# A nanobody against adenylate cyclase: design review

A leucine on a helix of adenylate cyclase lay at the heart of this site, where the starting nanobody's framework, CDR2 and CDR3 met.

Target sequence: MPIEIERKFLLANEGWRDAVVRSTRLRDGILAFYDGRKVRIRLYDDKATLTIKGPRKGLARHEFEYEIPLPDGLVLLEQHCKGEVVEKTRHHIPALGHEWVVDEYHGLLDGVILAEVELPSEDARLDLPAWVGKEVTGVDKYRKITMVKARRRKLRDAARRAGKHAAKQPDRAR

Starting nanobody: QVQLVETGGGLVQPGGSLRLSCTASGFTVRDEYMTWYRQAPGKQRELVAVIVRNSDKTNYTDSVRGRFTISRDNTKNMVYLQMNSLKPEDTAVYYCNVFLSESWGQGTQVTVSS

Structure prediction before any mutation:
């Protein structure tokens, strides 16, 4: 069904790593956001998709995902997502009757790790694995767009400080 | 820093073949999506081929599919574009690049003319 119902959590510990059954590398770009609707381009390793998400009502929203030609996806991410491509590894963890994912972010959001679970209904019973921490569903600080904005502000601030010492520095070369 | 140097262009008759080479430094080509773009006079730069990171999987735009082949040599840190059955509409400056890089080389001119 095209209805997505999900809850989001912090991690309490590293115990989830032993339970991973597969992992997928993802790169996401937001092509458009309008009135709670989102158009996302997502790059898997060898394919790309166009996703349309409707506005969230409670925990639920419509989600439609269509495969598009890989070359088109690359161009869309590179030229039309305002240079804001977010990379993550999605780890899949079946646990306690549900399919959990743990998203481990890279690049701009390096160090961010969040757990998500998709539910069959908003009132579904959910027993939490021991590695699941505080619920952050609907908390604005942990929305991807908010995290991206905060990290970019942090980088701009660091670049201004480094610019005052510009004679000095080695860059990514390690 | 990322640097890309394209070579192998030239003048060729329709139906001919060329092999373009891209020498990369500042990163490892195996770890990235490597691409070829082309730009004909008065047109926007267009992607023509990609080789997927950490694999030998490739993809192409419809205009070159079946005629062009992208490949890489991880030991030499090089990327190639084999162009067969060339047509006049393939005339362009060809660039290799790494996905999401803003660093472009000078490109190499390919001219297909009788």
């Amino acid at each position: 069904m095209p209805i997505e119902i999900e809850r989001k959590f912090l991690l309490a510990n590293e115990g989830w790593r032993d339970a991973v059954v597969r992992s997928t590398r993802l790169r996401d770009g937001i092509l458009a956001f309008y009135d709670g609707r989102k158009v996302r381009i997502r790059l898997y390793d060898d394919k790309a998709t166009l996703t349309i998400k409707g506005p969230r009502k409670g925990l639920a929203r419509h989600e439609f995902e269509y495969e598009i030609p890989l070359p088109d996806g690359l161009v869309l991410l590179e030229q039309h997502c305002k240079g804001e491509v977010v990379e993550k590894t999605r780890h899949h963890i079946p646990a306690l009757g549900h399919e959990w994912v743990v998203d481990e972010y890279h690049g701009l959001l390096d160090g961010v790790i969040l757990a998500e679970v998709e539910l069959p209904s908003e009132d579904a019973r959910l027993d939490l694995p021991a590695w699941v921490g505080k619920e952050v569903t609907g908390v604005d600080k942990y929305r991807k767009i908010t995290m991206v904005k905060a990290r970019r502000r942090k980088l701009r601030d660091a670049a201004r400080r480094a610019g005052k010492h510009a004679a000095k520095q080695p860059d990514r070369a390690r | 820093q990322v640097q890309l140097v394209e070579t192998g262009g030239g003048l060729v008759q329709p139906g001919g073949s060329l092999r373009l080479s891209c020498t990369a430094s500042g990163f490892t080509v195996r770890d990235e999506y490597m691409t070829w773009y082309r730009q004909a006079p008065g047109k926007q730069r267009e992607l023509v081929a990609v080789i997927v990171r950490n694999s030998d999987k490739t993809n192409y735009t419809d205009s070159v599919r079946g005629r062009f082949t992208i490949s890489r040599d991880n030991t030499k840190n090089m990327v190639y574009l084999q162009m067969n059955s060339l047509k006049p509409e393939d005339t362009a400056v060809y660039y290799c690049n790494v996905f999401l890089s803003e660093s472009w080389g000078q490109g190499t001119q390919v001219t297909v003319s009788s």

That leucine, L74, formed a hydrophobic patch with target L43, L70, P71, V75 and L77. Around it lay the target's strand arginines R25 and R27, loop aspartates D45 and D46, and helical E78. Numbering is sequential along each chain and follows no antibody scheme.

All structures and outcomes here were computed, not measured. Each variant was built from and compared with the baseline, the best design up to that point.

## 1. V52->A

In this model, V52->A appeared to leave the nanobody far worse at binding. The CDR2 valine had rested against target D46, and with alanine the binder could not be placed reliably. A lone methyl group may have been too short to support that loop contact.

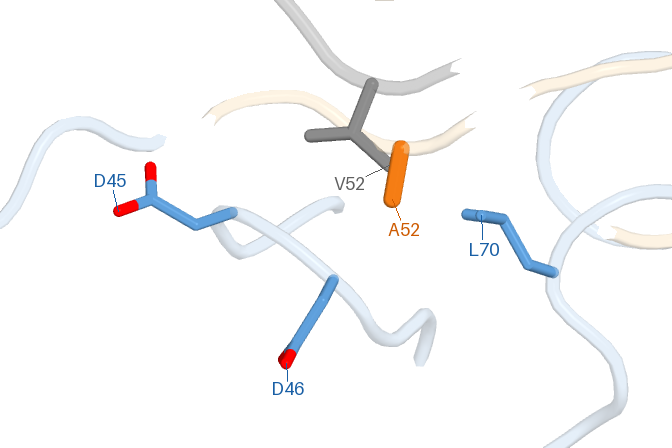
V52->A beside target D45, D46 and L70, with the old side chain gray, the new one orange and target residues blue. Dashes in these pictures mark polar contacts in a single prediction; the text follows the consensus of the predictions, so the two can differ.

## 2. Y33->W, V52->R, R53->E, S101->N

The predicted effect of Y33->W, V52->R, R53->E and S101->N on binding was a reduction. In CDR1, W33 reached target L70 and L74 but lost the tyrosine's hydrogen bonds to the backbone of Y44 and D45. Binder R52 bonded to the target D45 backbone, E53 paired with target R25 and R27, and position 101 still only grazed target E78. No single replacement could be blamed.

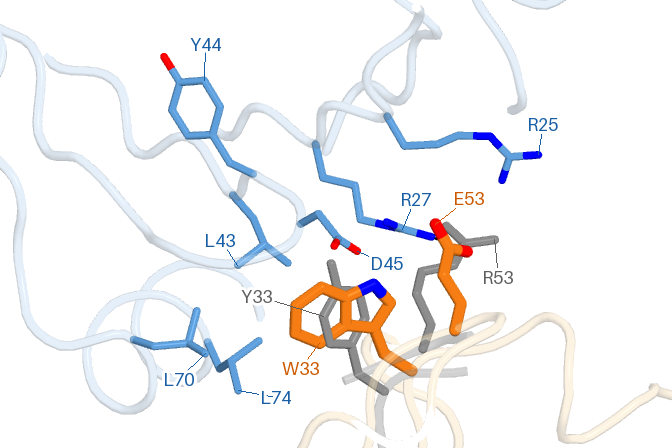
Y33->W and R53->E near target R25, R27, Y44, D45 and L74.

## 3. T35->V, V50->I, N59->F, F99->W

Against the baseline, T35->V, V50->I, N59->F and F99->W were predicted to make a better binder. In CDR2, I50 met target P71 and L74, while F59 put a ring where an amide had faced target L70 and P71. In CDR3, W99 kept the phenylalanine's contacts and added a hydrogen bond to the target L74 backbone. Binder V35 made no lasting contact, and L100 lost its backbone bond to target E78.

Fuller coverage of the hydrophobic patch may have helped, though the credit could not be divided. All four were carried forward.

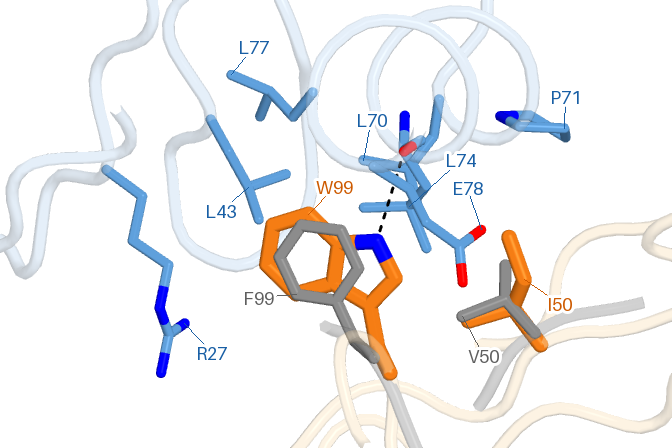
F99->W and V50->I among target R27, L43, P71, L74 and E78.

## 4. L100->K

For the L100->K variant, predicted affinity declined sharply. The CDR3 leucine had lain against target E78, and although lysine might seem a natural partner for glutamate, no dependable complex emerged. The position may have needed nonpolar bulk more than an opposite charge.

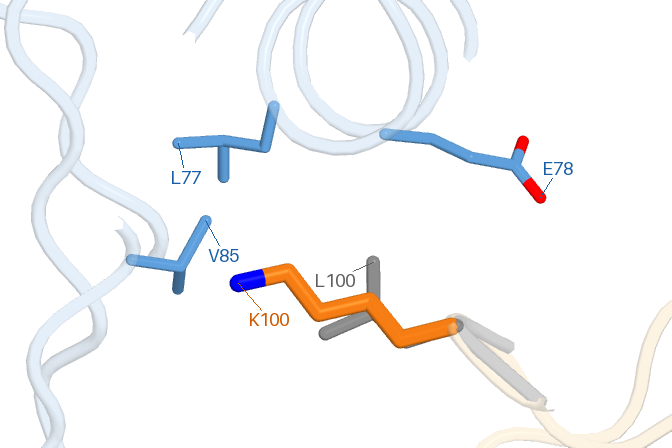
L100->K, laid onto the earlier design's pose, near target L77, E78 and V85.

## 5. R53->S

R53->S appeared to leave the modelled nanobody worse at binding. The CDR2 arginine had sat close to the like charges of target R25 and R27, but had also formed a salt bridge with target E87. Serine made no persistent contact, so relief from repulsion apparently did not repay the lost pairing.

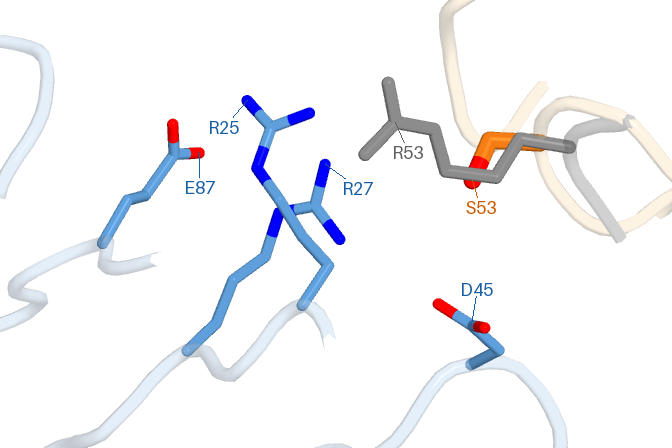
R53->S with target R25, R27, D45 and E87.

## 6. Y33->F, R53->P, F59->W, L100->Y

Judged against the baseline, Y33->F, R53->P, F59->W and L100->Y reduced predicted binding. Lacking a hydroxyl, F33 traded backbone hydrogen bonds for wider contact with the target's patch. P53 gave up the bridge to target E87, W59 kept target P71 but lost L70, and Y100 found no steady partner. Framework Y37 also let go of target E78. Any of these losses could have contributed.

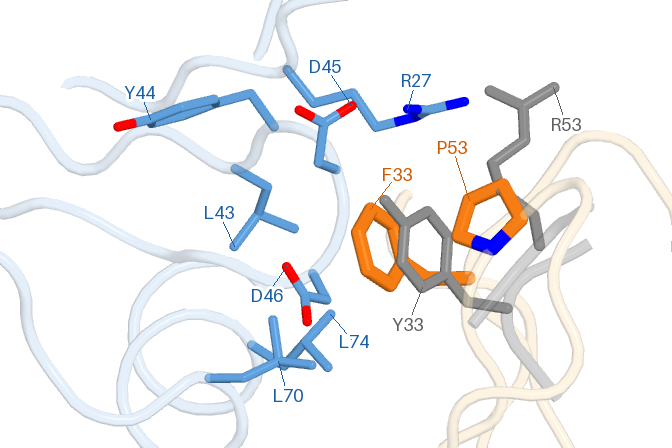
Y33->F and R53->P near target R27, L43, Y44, D45 and L74.

## 7. Y33->R, R53->K, K57->R, L100->V

Together, Y33->R, R53->K, K57->R and L100->V were predicted to make a much poorer binder. The original residues had engaged target L43, D45, D46, E78 and E87, whereas the variant had no reliable placement. An arginine at binder position 33, near hydrophobic L43 and positive R27 on the target, was a plausible but unisolated cause.

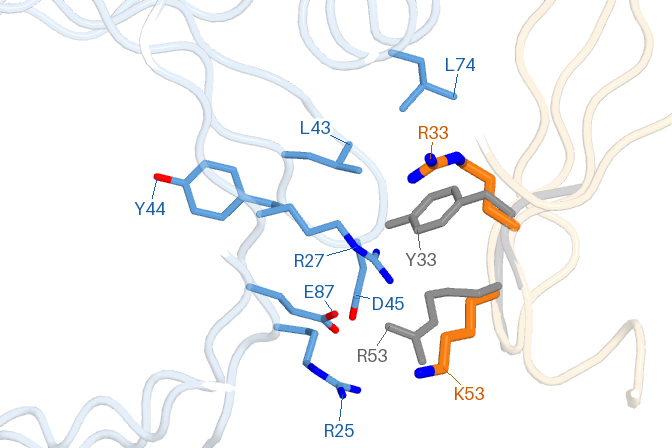
Y33->R and R53->K, laid onto the earlier design's pose, near target R25, R27, L43 and E87.

## 8. Y33->W, I50->V, F59->N, W99->I

With Y33->W, I50->V, F59->N and W99->I, computed affinity fell steeply, and the binding geometry became uncertain. Binder V50 and N59 had been accommodated in the starting design, and W33 in variant 2. Suspicion therefore fell on removing the ring at 99, which had spanned target R27, L43 and the helix, although the combination itself could have been responsible.

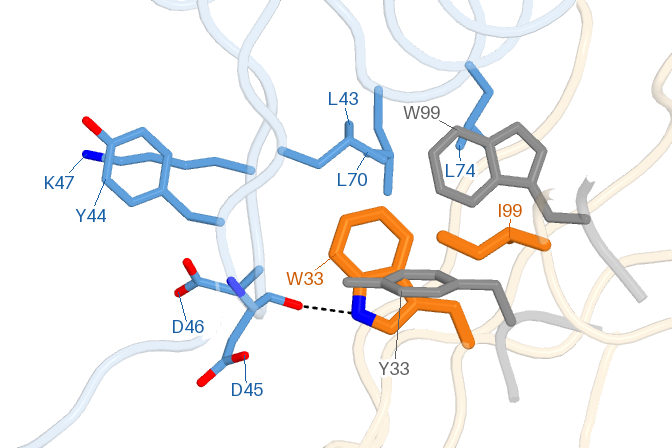
Y33->W and W99->I with target L43, D45, L70 and L74.

## 9. K57->G

In the model, K57->G left the nanobody far worse at binding. The CDR2 lysine had both leaned on target D46 and formed a salt bridge with it, and glycine did neither. Losing this pairing was the likely cost, perhaps compounded by a more flexible loop.

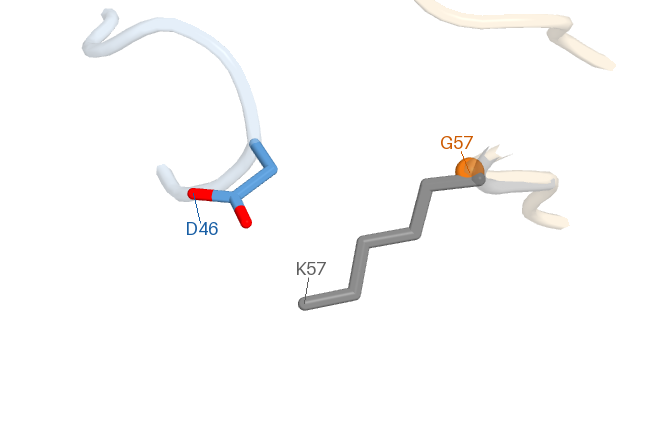
K57->G opposite target D46.

## 10. R53->E

The effect of R53->E alone on predicted binding was an improvement. Glutamate gave up the salt bridge to target E87 but formed bridges with target R25 and R27, turning likely repulsion into attraction. That apparently outweighed the loss of binder Y33's bond to the target Y44 backbone. In variant 2, the accompanying replacements had probably masked this benefit. E53 joined the baseline.

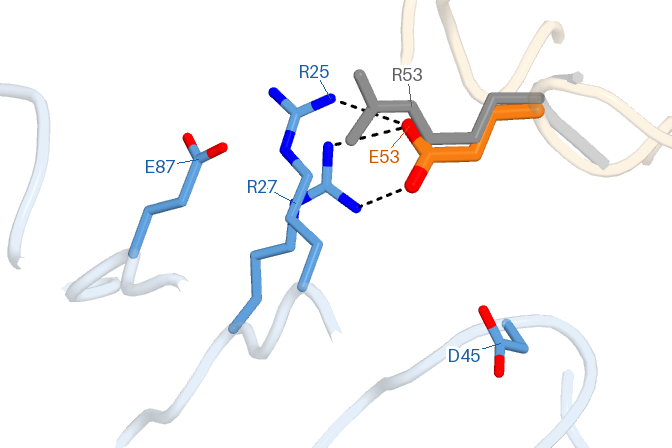
R53->E with target R25, R27, D45 and E87.

## 11. I50->E

Against the new baseline, I50->E was predicted to give a much poorer binder. Isoleucine had nestled against target P71 and L74, while glutamate yielded no trustworthy complex. Burying a carboxylate against nonpolar side chains would probably strip its water without supplying a partner.

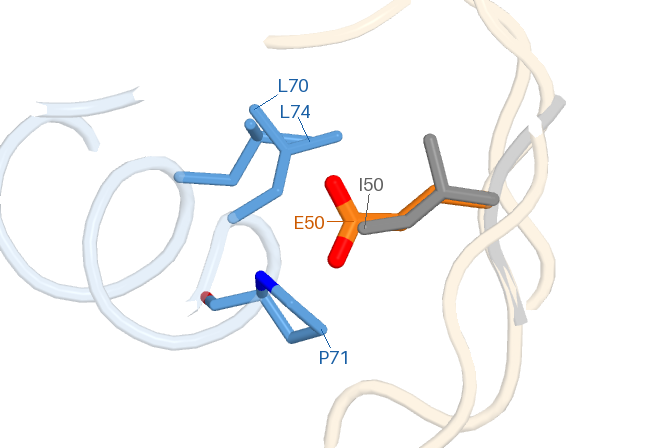
I50->E, laid onto the earlier design's pose, by target L70, P71 and L74.

## 12. I50->W

For the I50->W variant, expected affinity dropped greatly. No convincing arrangement replaced the isoleucine's contacts with target P71 and L74. Tryptophan was hydrophobic, but its rigid double ring was probably too large for the space beside the helix.

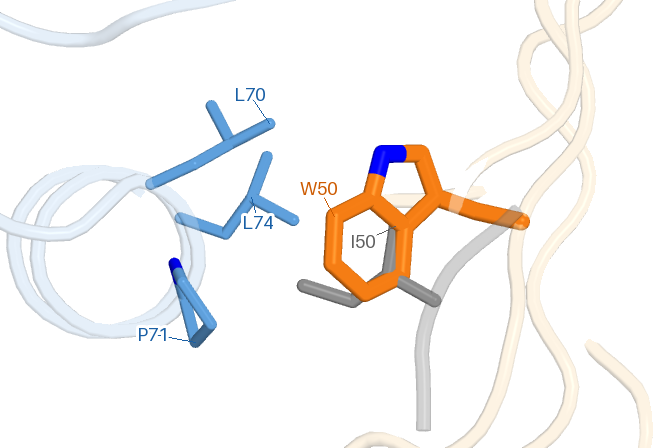
I50->W by target L70, P71 and L74.

## 13. I50->F

As modelled, I50->F appeared to make binding far worse. The ring touched target L70 as well as P71 and L74, but binder F59 lost a contact it had by then made with target D46, and binder E53 came near the like charge of target D45. The extra bulk may have displaced CDR2.

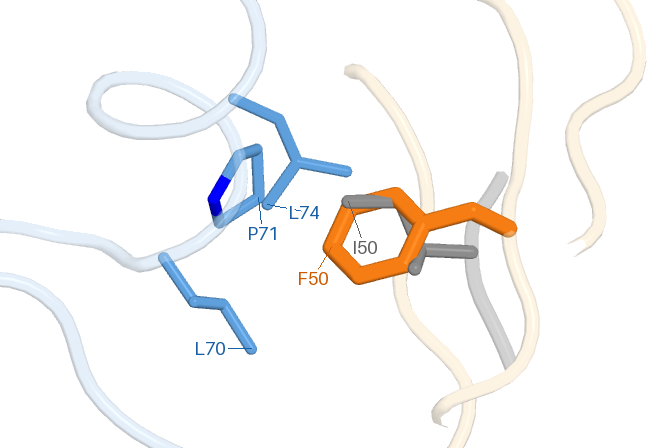
I50->F facing target L70, P71 and L74.

## 14. E102->Y

The computed effect of E102->Y on binding was roughly neutral. The CDR3 glutamate had no regular partner, and tyrosine only brushed target K82, consistent with a peripheral position. The replacement was not kept.

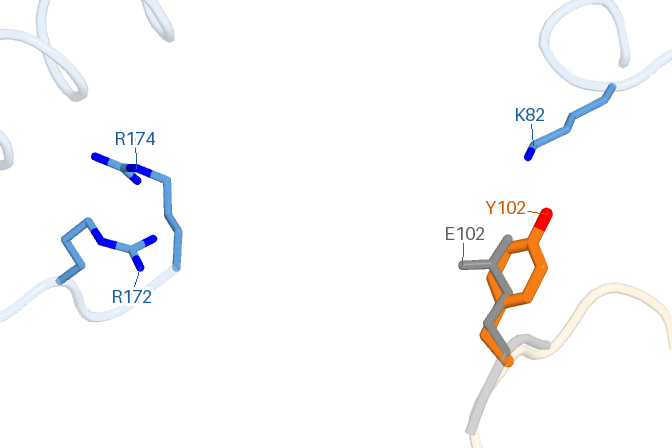
E102->Y with target K82, R172 and R174.

## 15. W99->F

The reversion W99->F was predicted to give a better binder than the baseline. Phenylalanine lost the hydrogen bond to the target L74 backbone but still touched target R27, L43, L74, L77 and E78. Meanwhile, binder E32 gained salt bridges to target R25 and R27, perhaps because the smaller ring let CDR1 settle closer.

F99 was carried forward. The result suggested that variant 3 owed its gain to its other replacements, though position 53 had since changed.

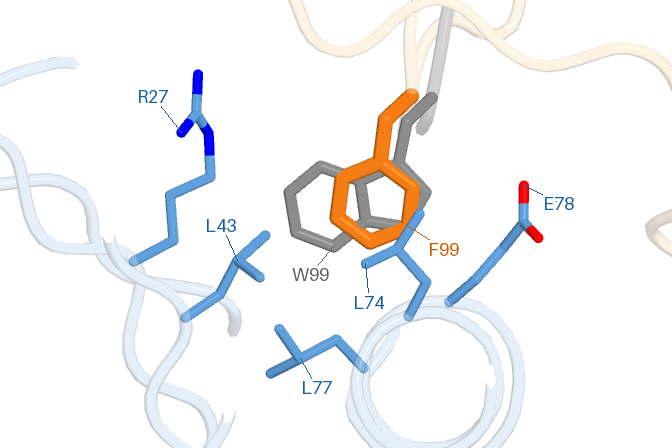
W99->F among target R27, L43, L74, L77 and E78.

## 16. Y33->L

For the Y33->L variant, predicted affinity declined severely. Tyrosine had lain against target R27 and L43 while bonding to the D45 backbone, and with leucine no binding mode could be trusted. Leucine lacked both the flat ring and the hydroxyl that this partly polar spot seemed to need.

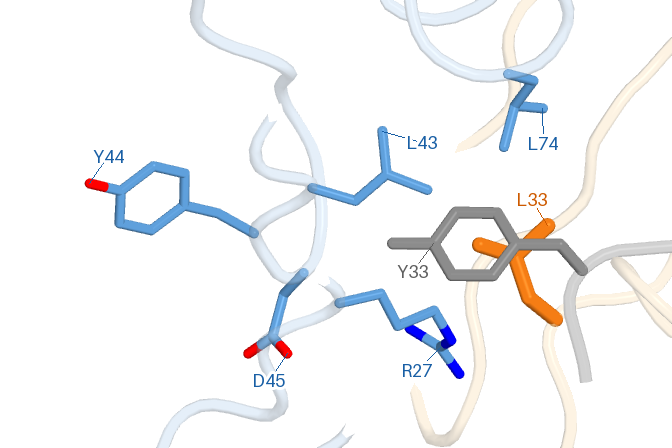
Y33->L near target R27, L43, Y44, D45 and L74.

## 17. F59->I

In this model, F59->I appeared to leave the nanobody worse at binding. Isoleucine retained target L70 and P71 but no longer reached D46, and framework L47 lost contact with target V75. The broader ring probably spanned the target's helix and loop more effectively.

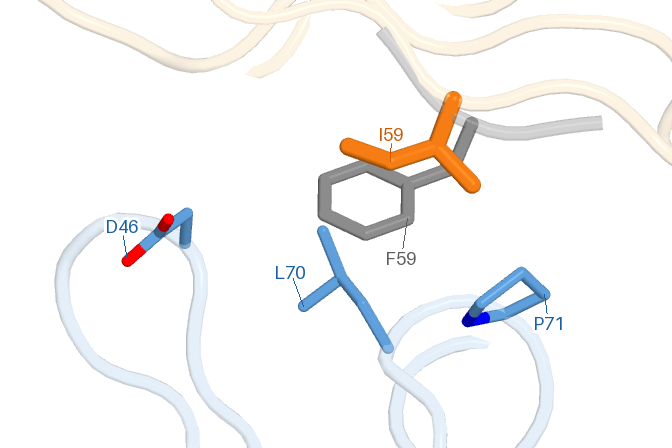
F59->I beside target D46, L70 and P71.

## The resulting design and what the target favored

Variant 15 was the best overall and was predicted to bind far better than the start, with a confidently modelled interface. It carried T35->V, V50->I, R53->E and N59->F.

Final nanobody: QVQLVETGGGLVQPGGSLRLSCTASGFTVRDEYMVWYRQAPGKQRELVAIIVENSDKTFYTDSVRGRFTISRDNTKNMVYLQMNSLKPEDTAVYYCNVFLSESWGQGTQVTVSS

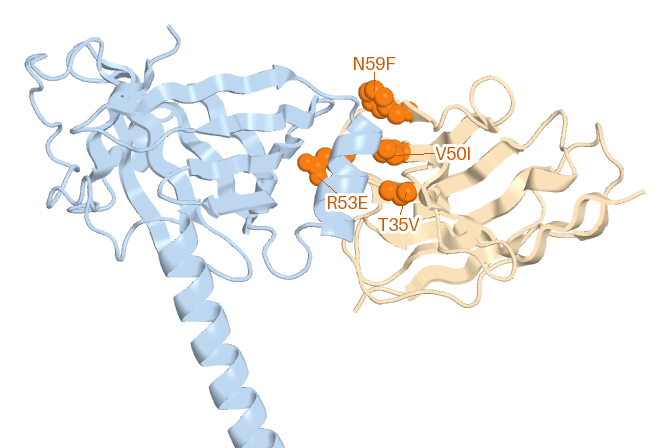
The whole final complex, with the target pale blue, the binder pale orange and side chains that differ from the start as orange spheres.

The predictions favored closely fitted hydrophobic side chains over the patch around target L74: isoleucine at binder position 50, phenylalanine at 59 and 99, and leucine at 100, beside target E78 and V85. Binder Y33 supplied both a ring and a hydrogen bond to the target backbone, while V52 supported the aspartate loop. Framework Y37 and L47 also met the helix but were never varied.

At the rim, the predictions favored complementary charges, with binder E53 and the unvaried E32 facing target R25 and R27, and binder K57 facing target D46. They disfavored an acid or an aromatic ring at 50, lysine at 100, aliphatic substitutes for the rings at 33 and 59, and very small side chains at 52, 53 or 57.